# Designing a minibinder against a Halomonas helix-turn-helix domain-containing protein

Target sequence: MSDQNIKEARSHLRERVQALVLDAMHRHGWSQAELARKANMPRNCISLYARGKSIPSSEYATRLAKVLAVTPGELTGITQADEKAPHAEWIDIRNTENGYYLLSFQKELTASQLTQFLELIDKIDQRKGAT

Starting binder sequence: SMTFDEVVDMLLERANQGATIEELQAEAERHIDIQAEENGISGKEAKRFMRRAVRQAKKNAEEAGASDEQIEDAQLIAILVSLFLFKVVILENN

Modelled complex:
């Protein structure tokens, strides 16, 4: 449902990134290696973008956007008011009186991601709680 | 390259074998760099997030009067949760 909508949006964005990269390479006669050098990025990143397999992170999107003459948001799908702001993802860990830990963070997770998180917590507990 | 689950298992095993937080964090940061490169993204923000989380966990534990072992455990938890957040926020959005 909402997970499927997110995956469809990312797929469209990957296709858009691919189109922008390939079009720029064609217009300028650049190889992937030349584009990577101009954007100061690893060549395998450009290869992934050119194959529609990935979108750039914020830092790489900024570098690539300058070379492609587009905005970084066109490469990430993130606008200036995006909820992915770093302050929403910091964590806080505190020791409690009973020798336990209070873990606090705020992040929207899919059901699959929540399951993965709970599995991580189980592994940590098995290391420490076995005594 | 190692999966998230494999890295978590490796870090926990090394912690049980007495690896320092610095060593464990260096391994976690190597994983971030490898995964970032494989996914065409920068790992710089994720490593800064992890460093901040580890530093804050240490500070909170010290303020709580925690033992050295408890401080190290809090830092290890910060490393592992930071790796999880890198995976779900950065990698799975690509």
């Amino acid at each position: 449902m909402s997970d499927q909508n997110i995956k469809e949006a990312r797929s469209h964005l990957r296709e858009r990134v691919q189109a922008l990269v390939l079009d720029a390479m064609h217009r300028h006669g650049w190889s992937q290696a030349e584009l990577a050098r101009k954007a100061n990025m690893p060549r395998n990143c450009i290869s992934l973008y050119a194959r529609g397999k990935s979108i750039p992170s914020s830092e790489y999107a900024t570098r690539l956007a300058k070379v492609l003459a587009v905005t970084p948001g066109e490469l990430t799908g993130i606008t200036q008011a995006d909820e992915k702001a770093p302050h929403a993802e910091w964590i806080d860990i505190r020791n409690t009186e009973n020798g336990y830990y209070l873990l606090s963070f705020q992040k929207e997770l899919t059901a699959s991601q929540l399951t993965q998180f709970l599995e991580l917590i189980d592994k940590i507990d098995q290391r420490k709680g076995a005594t | 390259s190692m999966t998230f689950d494999e890295v978590v298992d490796m870090l926990l095993e090394r912690a049980n074998q007495g690896a320092t937080i610095e060593e464990l964090q260096a391994e976690a940061e190597r994983h971030i760099d490898i995964q970032a490169e494989e996914n065409g993204i920068s790992g710089k923000e994720a490593k800064r997030f992890m460093r901040r989380a580890v530093r804050q966990a240490k500070k909170n534990a010290e303020e709580a009067g925690a033992s050295d072992e408890q401080i190290e455990d809090a830092q290890l938890i910060a490393i592992l949760v930071s790796l999880f957040l890198f995976k779900v926020v950065i990698l799975e959005n690509n």

All structures and outcomes here were computed, with each effect judged by comparing predicted interfaces rather than by measurement.

## Helix 4 and the neighboring helix 3

The first variant, L91->Q in binder helix 4, was favored by the calculation over the starting design. Leucine had made no consistent target contact, whereas glutamine hydrogen-bonded to target Q113, suggesting that an amide suited this polar spot. Binder E92 traded its own bond to Q113 for a salt bridge with target K107, while binder V81 and V89 lost contact with target L103 and K107, respectively. This variant became the reference, the best design so far and the basis for further replacements.

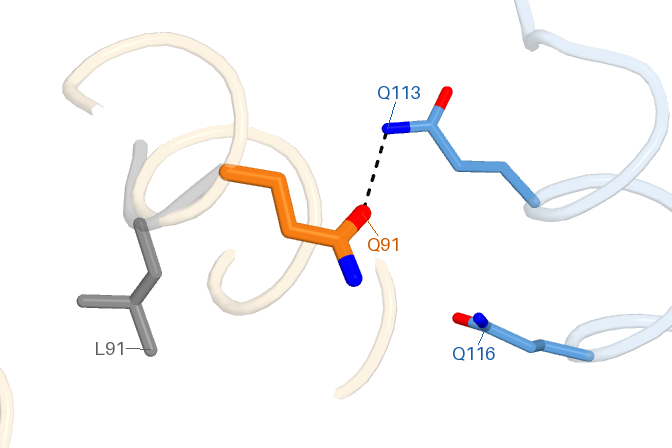
L91->Q near target Q113 and Q116, with the old side chain in gray, the new one in orange and target residues in blue. These views use one predicted model apiece and draw its polar contacts as dashes; the text counts only contacts that most of the models share.

Combining N60->S in helix 3 with L76->V and S82->N in helix 4 was disfavored. Serine kept the hydrogen bond to the backbone of target I93 but lost asparagine's bond to D92 and contact with R94. Valine no longer reached target R127, and position 82 still only grazed target I91, which binder F49 stopped contacting. The shortened side chains may have cost useful reach, but no replacement was isolated.

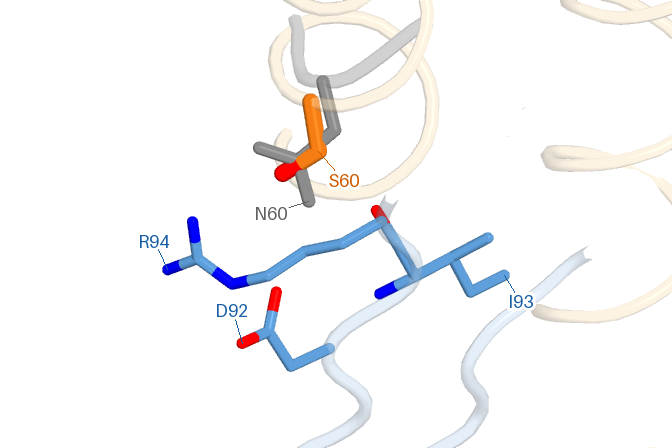
N60->S beside target D92, I93 and R94.

N93->A, at the end of helix 4, left the calculation indifferent. Neither residue held a lasting target contact, so there was apparently little to lose. The reference kept N93.

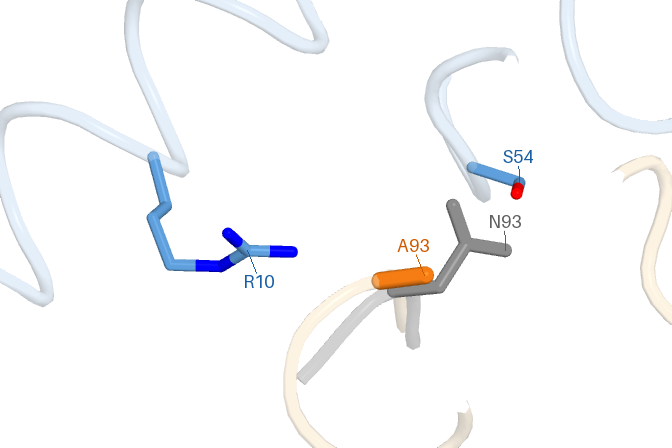
N93->A with target R10 and S54.

The calculation disfavored L85->V in helix 4. Leucine had rested against target F105 and K107, while valine only brushed target E89. Binder V81 regained contact with target L103, but that did not compensate. Leucine's extra length was probably needed to reach the aromatic ring and the hydrocarbon part of the lysine.

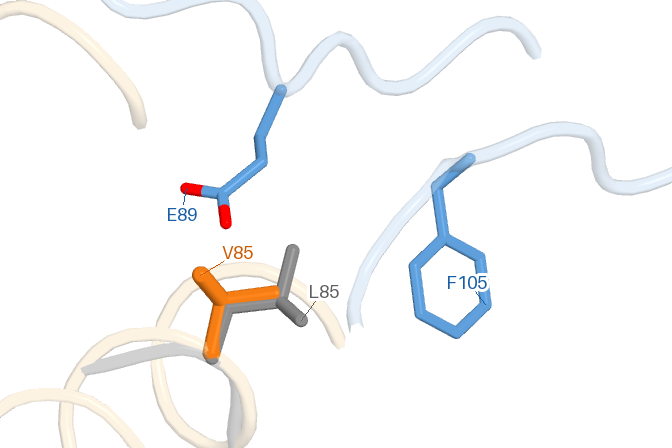
L85->V near target E89 and F105.

## Helix 3 and the loop before it

E45->Y in helix 3 was neither favored nor disfavored. Glutamate had no regular partner, whereas tyrosine lay against target P86 and H87, and the binder settled in a different position. The added contact brought no net benefit, and the replacement was not kept.

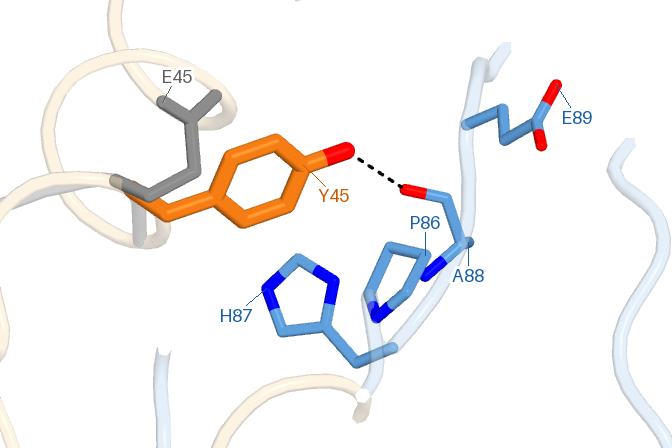
E45->Y alongside target P86, H87, A88 and E89.

The loop replacement S42->N also made no appreciable difference. Asparagine leaned on target E59, where serine had made no dependable contact in this comparison. This loop contact seemed to matter little, and S42 stayed.

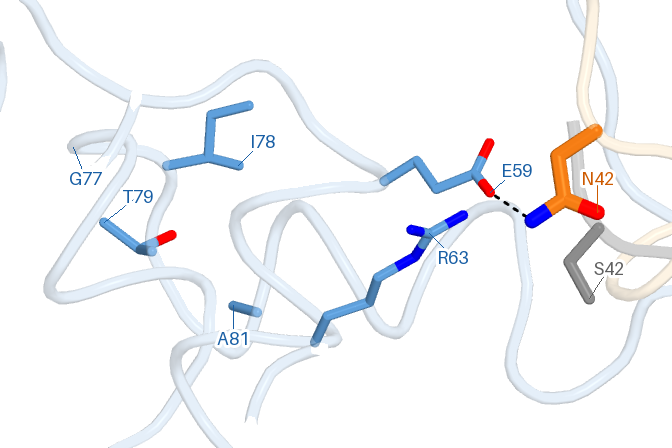
S42->N with target E59, R63 and nearby residues.

F49->L in helix 3 was favored by the calculation. Phenylalanine had touched target E89, W90 and I91, and leucine retained W90 and I91. Meanwhile, binder V81 gained contact with target L103 and F105. The smaller, still nonpolar side chain may have let helix 4 sit more snugly against this hydrophobic surface. The variant became the reference, carrying L49 and Q91.

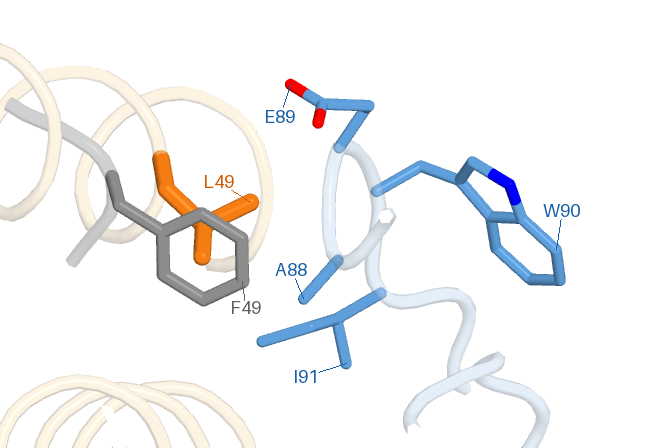
F49->L against target A88, E89, W90 and I91.

## The far end of helix 4 and the hydrophobic center

A variant with K87->M, Q91->L and N93->D, all in helix 4, was disfavored. The nonpolar residues at 87 and 91 gave up hydrogen bonds to target Q116 and Q113, respectively, and D93 only skimmed Q113. The binder moved, bringing its D5 near the like-charged target E119. Binder V88 left target L109 for Q116 and a backbone hydrogen bond with Q113, while binder L12 lost target R127 and binder S42 lost a hydrogen bond to target E59. Undoing Q91 plausibly contributed, although the effects could not be separated.

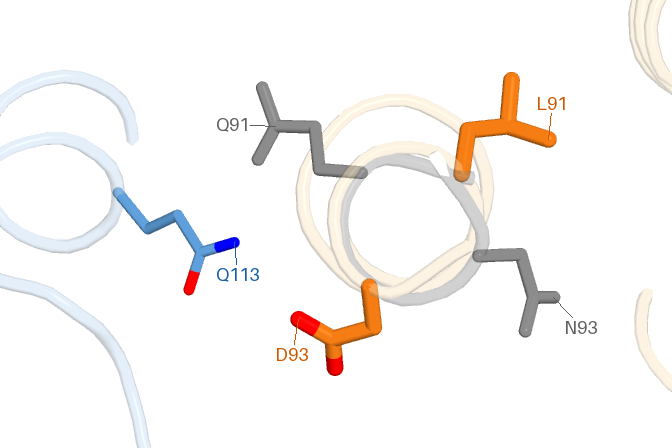
N93->D and Q91->L near target Q113.

Together, A26->K in helix 2, L49->F and Q91->L were strongly disfavored. Position 26 stayed clear of the target. F49 touched target E89 again, binder V81 lost target F105, and L91 could not hydrogen-bond to target Q113. Binder E92 switched from target K107 back to Q113. Reversing both earlier gains was the likely cause, though an effect of K26 could not be excluded.

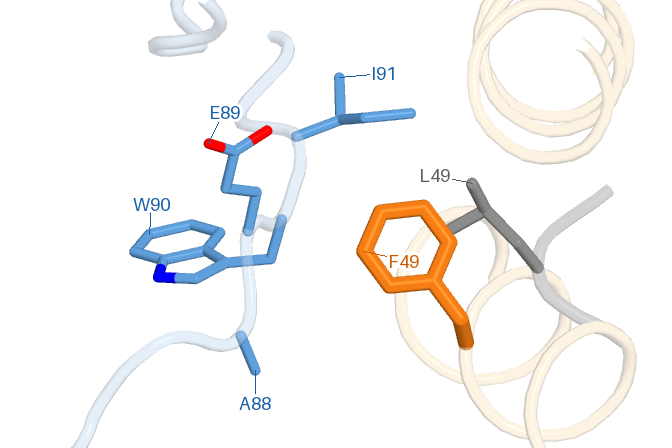
L49->F against target A88, E89, W90 and I91.

The calculation showed no preference for A74->S in helix 4. Alanine had lightly touched target I93, N95 and Y101. Serine hydrogen-bonded to N95, and binder S42 gained contact with target E59. A new hydrogen bond must offset the cost of taking its partners out of water, which may explain the even result. A74 was retained.

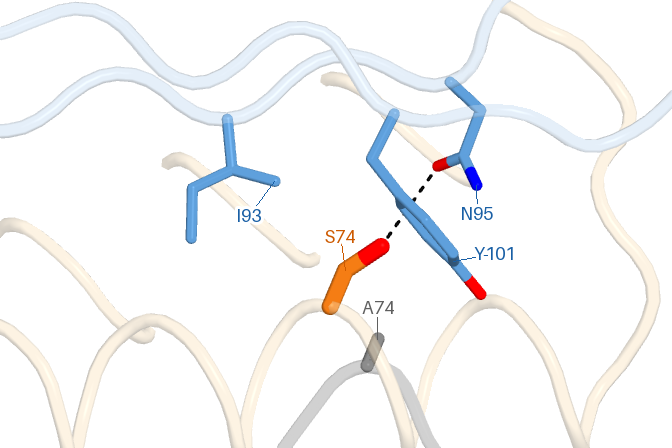
A74->S beside target I93, N95 and Y101.

L49->Y in helix 3, with D73->Y and V88->Q in helix 4, was heavily disfavored. Y49 kept target W90 but lost I91. Y73 lay against target Y101, I124 and K128, at the expense of aspartate's salt bridges to R127 and K128. Q88 hydrogen-bonded to target Q113 but gave up L109. Binder I77 and V81 also lost target Y101 and L103, respectively, while binder S42 gained contact with target E59. Charge pairing and nonpolar packing suffered together, so no single replacement could be blamed.

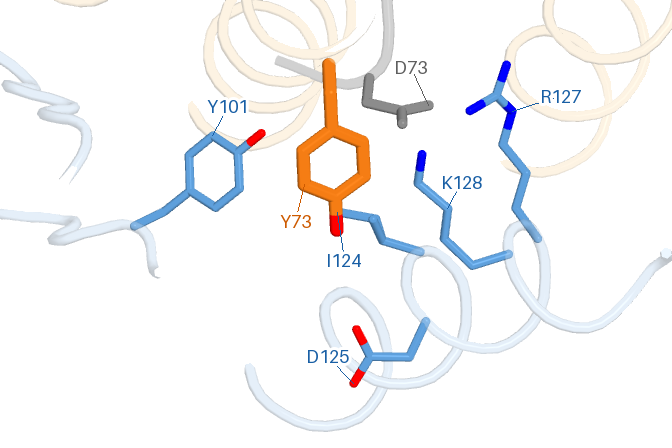
D73->Y among target Y101, I124, R127 and K128.

The combination of F4->R in helix 1, L49->H in helix 3 and I77->L in helix 4 was also disfavored by a wide margin. Arginine abandoned phenylalanine's contact with target L120 and scarcely reached Q116. Histidine, like tyrosine before it, held target W90 but not I91. L77 kept target I93 but lost Y101, a reminder that isomers differ in shape. Binder R52 gained contact with target W90, yet the combined loss of hydrophobic packing probably outweighed it.

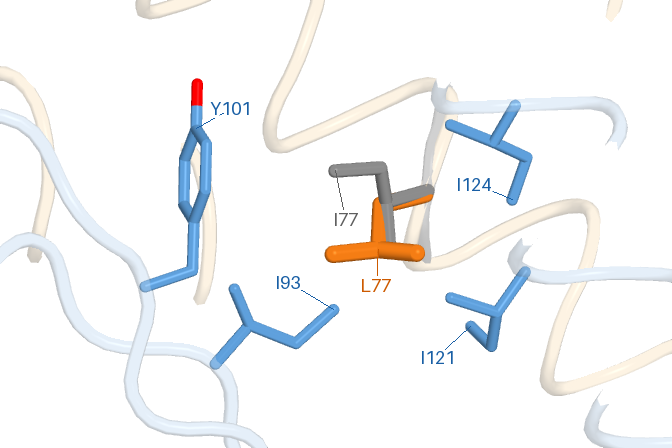
I77->L near target I93, Y101, I121 and I124.

## Helix 3 and the edges of the interface

On its own, E45->R was neutral in the calculation. Unlike glutamate, arginine reached the target, hydrogen-bonding to the backbone of E83 and lying against E83 and H87. Binder S42 lost its hydrogen bond to target E59. As with tyrosine, reaching this edge was not enough, and the reference was unchanged.

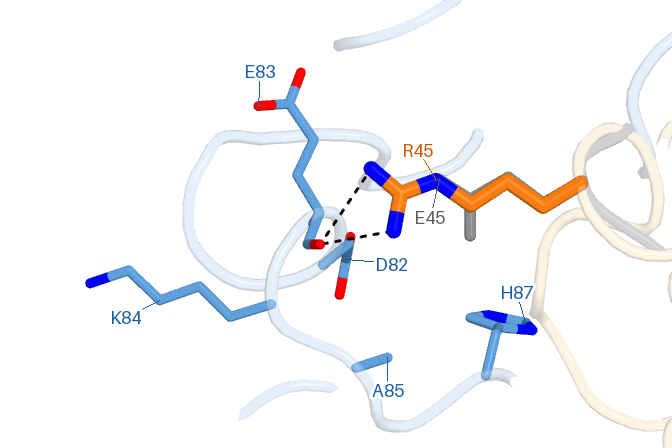
E45->R near target D82, E83 and H87.

A53->F in helix 3, with S82->F and N93->Y in helix 4, was disfavored. F53 extended alanine's contact with target I91 to D92 and I93, F82 remained at the fringe of I91, and Y93 made a backbone hydrogen bond with target R10. However, binder V81 lost target I91 and F105. The added bulk may have propped the surfaces apart, though the variant did not reveal which ring, if any, did so.

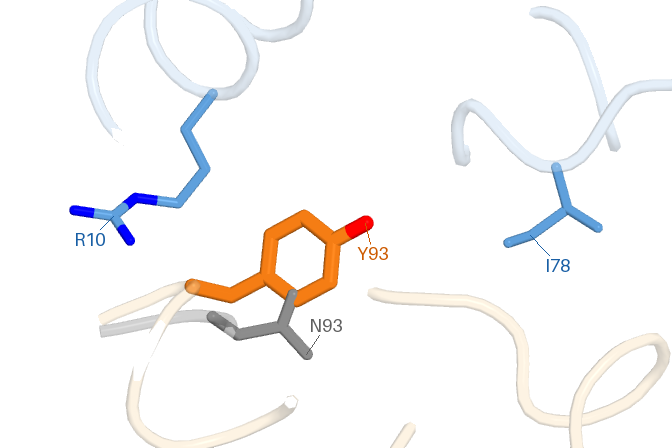
N93->Y with target R10 and I78.

The calculation disfavored A57->I in helix 3. Isoleucine pressed against target I93, which alanine had hardly reached, and binder R52 gained contact with target W90. But binder N60 lost its hydrogen bonds to target D92 and the I93 backbone, along with its contact with R94. The larger side chain probably crowded out this neighbor's polar interactions.

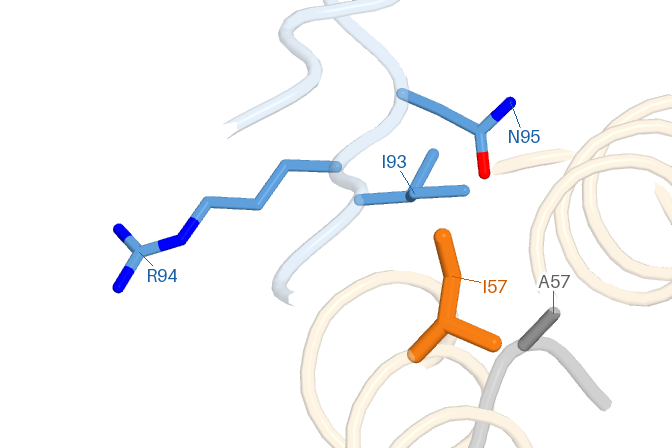
A57->I beside target I93, R94 and N95.

E92->A in helix 4 was neither favored nor disfavored. The salt bridge to target K107 disappeared, and alanine made only glancing contact with target R10. That bridge therefore seemed dispensable, although the reference kept E92.

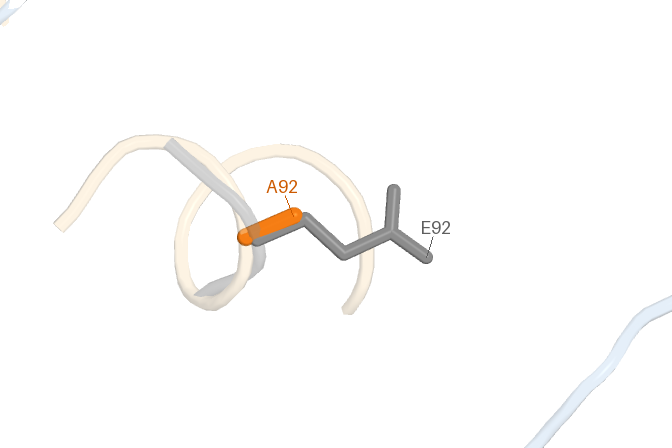
E92->A, with no target residue close enough to be drawn.

E45->R in helix 3, together with S82->A and K87->E in helix 4, was favored. R45 rested against target H87, and A82, like serine, only grazed target I91. E87 lost lysine's hydrogen bond to target Q116 and stayed in faint contact with it. The binder repositioned, its F4 meeting target Q116 and its V89 meeting target H87, while its S42 lost the bond to target E59. Since R45 alone had been neutral, the gain presumably required one or both of the other replacements, but the contacts offered no clear explanation. This variant became the reference.

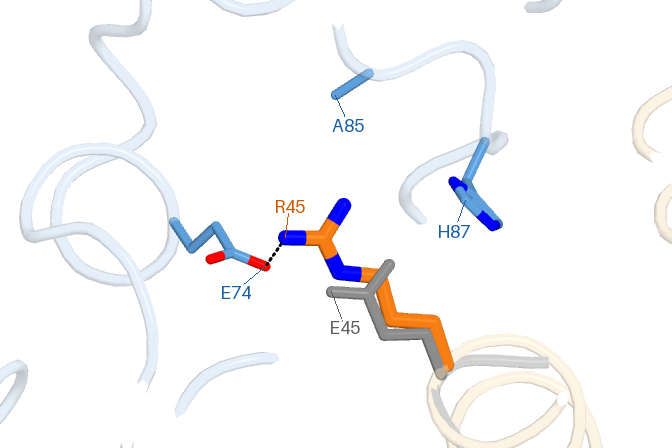
E45->R with target E74, A85 and H87.

Q56->N in helix 3 left the calculated outcome essentially unchanged. Glutamine had been only marginally in touch with target D92, and the shorter asparagine made no lasting contact. Little seemed to depend on that touch, and Q56 stayed.

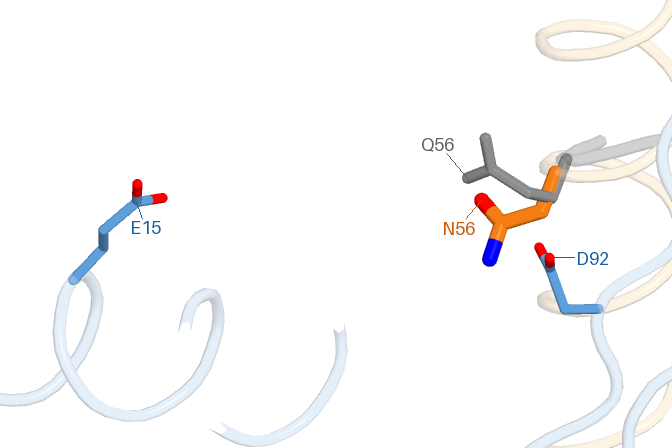
Q56->N with target E15 and D92.

## The whole interface

The best design carried E45->R, F49->L, S82->A, K87->E and L91->Q. It was strongly favored over the starting design, and its interface was predicted with confidence.

Final binder sequence: SMTFDEVVDMLLERANQGATIEELQAEAERHIDIQAEENGISGKRAKRLMRRAVRQAKKNAEEAGASDEQIEDAQLIAILVALFLFEVVIQENN

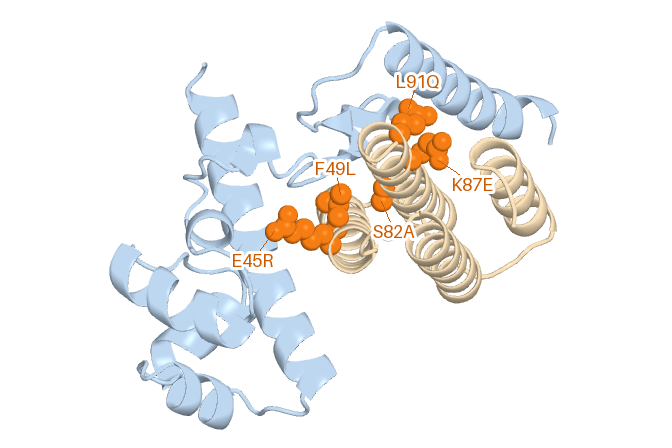
The final complex, with the target in pale blue, the binder in pale orange and side chains that differ from the start as orange spheres.

The predictions favored a closely fitted nonpolar center. Binder I77, L80, V81, F84, L85 and V88 covered a target surface including I91, I93, Y101, L103, F105, L109, F117, L120 and I124, with helix 1 adding contacts along the target's last helix. Leucine was preferred to valine at binder position 85, and to phenylalanine at position 49, against target W90 and I91. Tyrosine and histidine at 49 appeared only in strongly disfavored combinations.

Around that center, the favored designs had matched polar groups. Binder Q91 hydrogen-bonded to target Q113 and Q116, and binder N60 to target D92 and the I93 backbone. Acidic binder D9 and D73 faced the basic target residues K123, R127 and K128. Of these binder positions, only 91 was tested alone.

The predictions argued against shortening side chains that reached the hydrophobic surface, and against added bulk at binder position 57 and possibly 53. Extra contacts from single replacements at 42, 45 and 74 brought no benefit. Against this target, they favored preserving the central fit and its flanking polar bonds over simply adding contacts.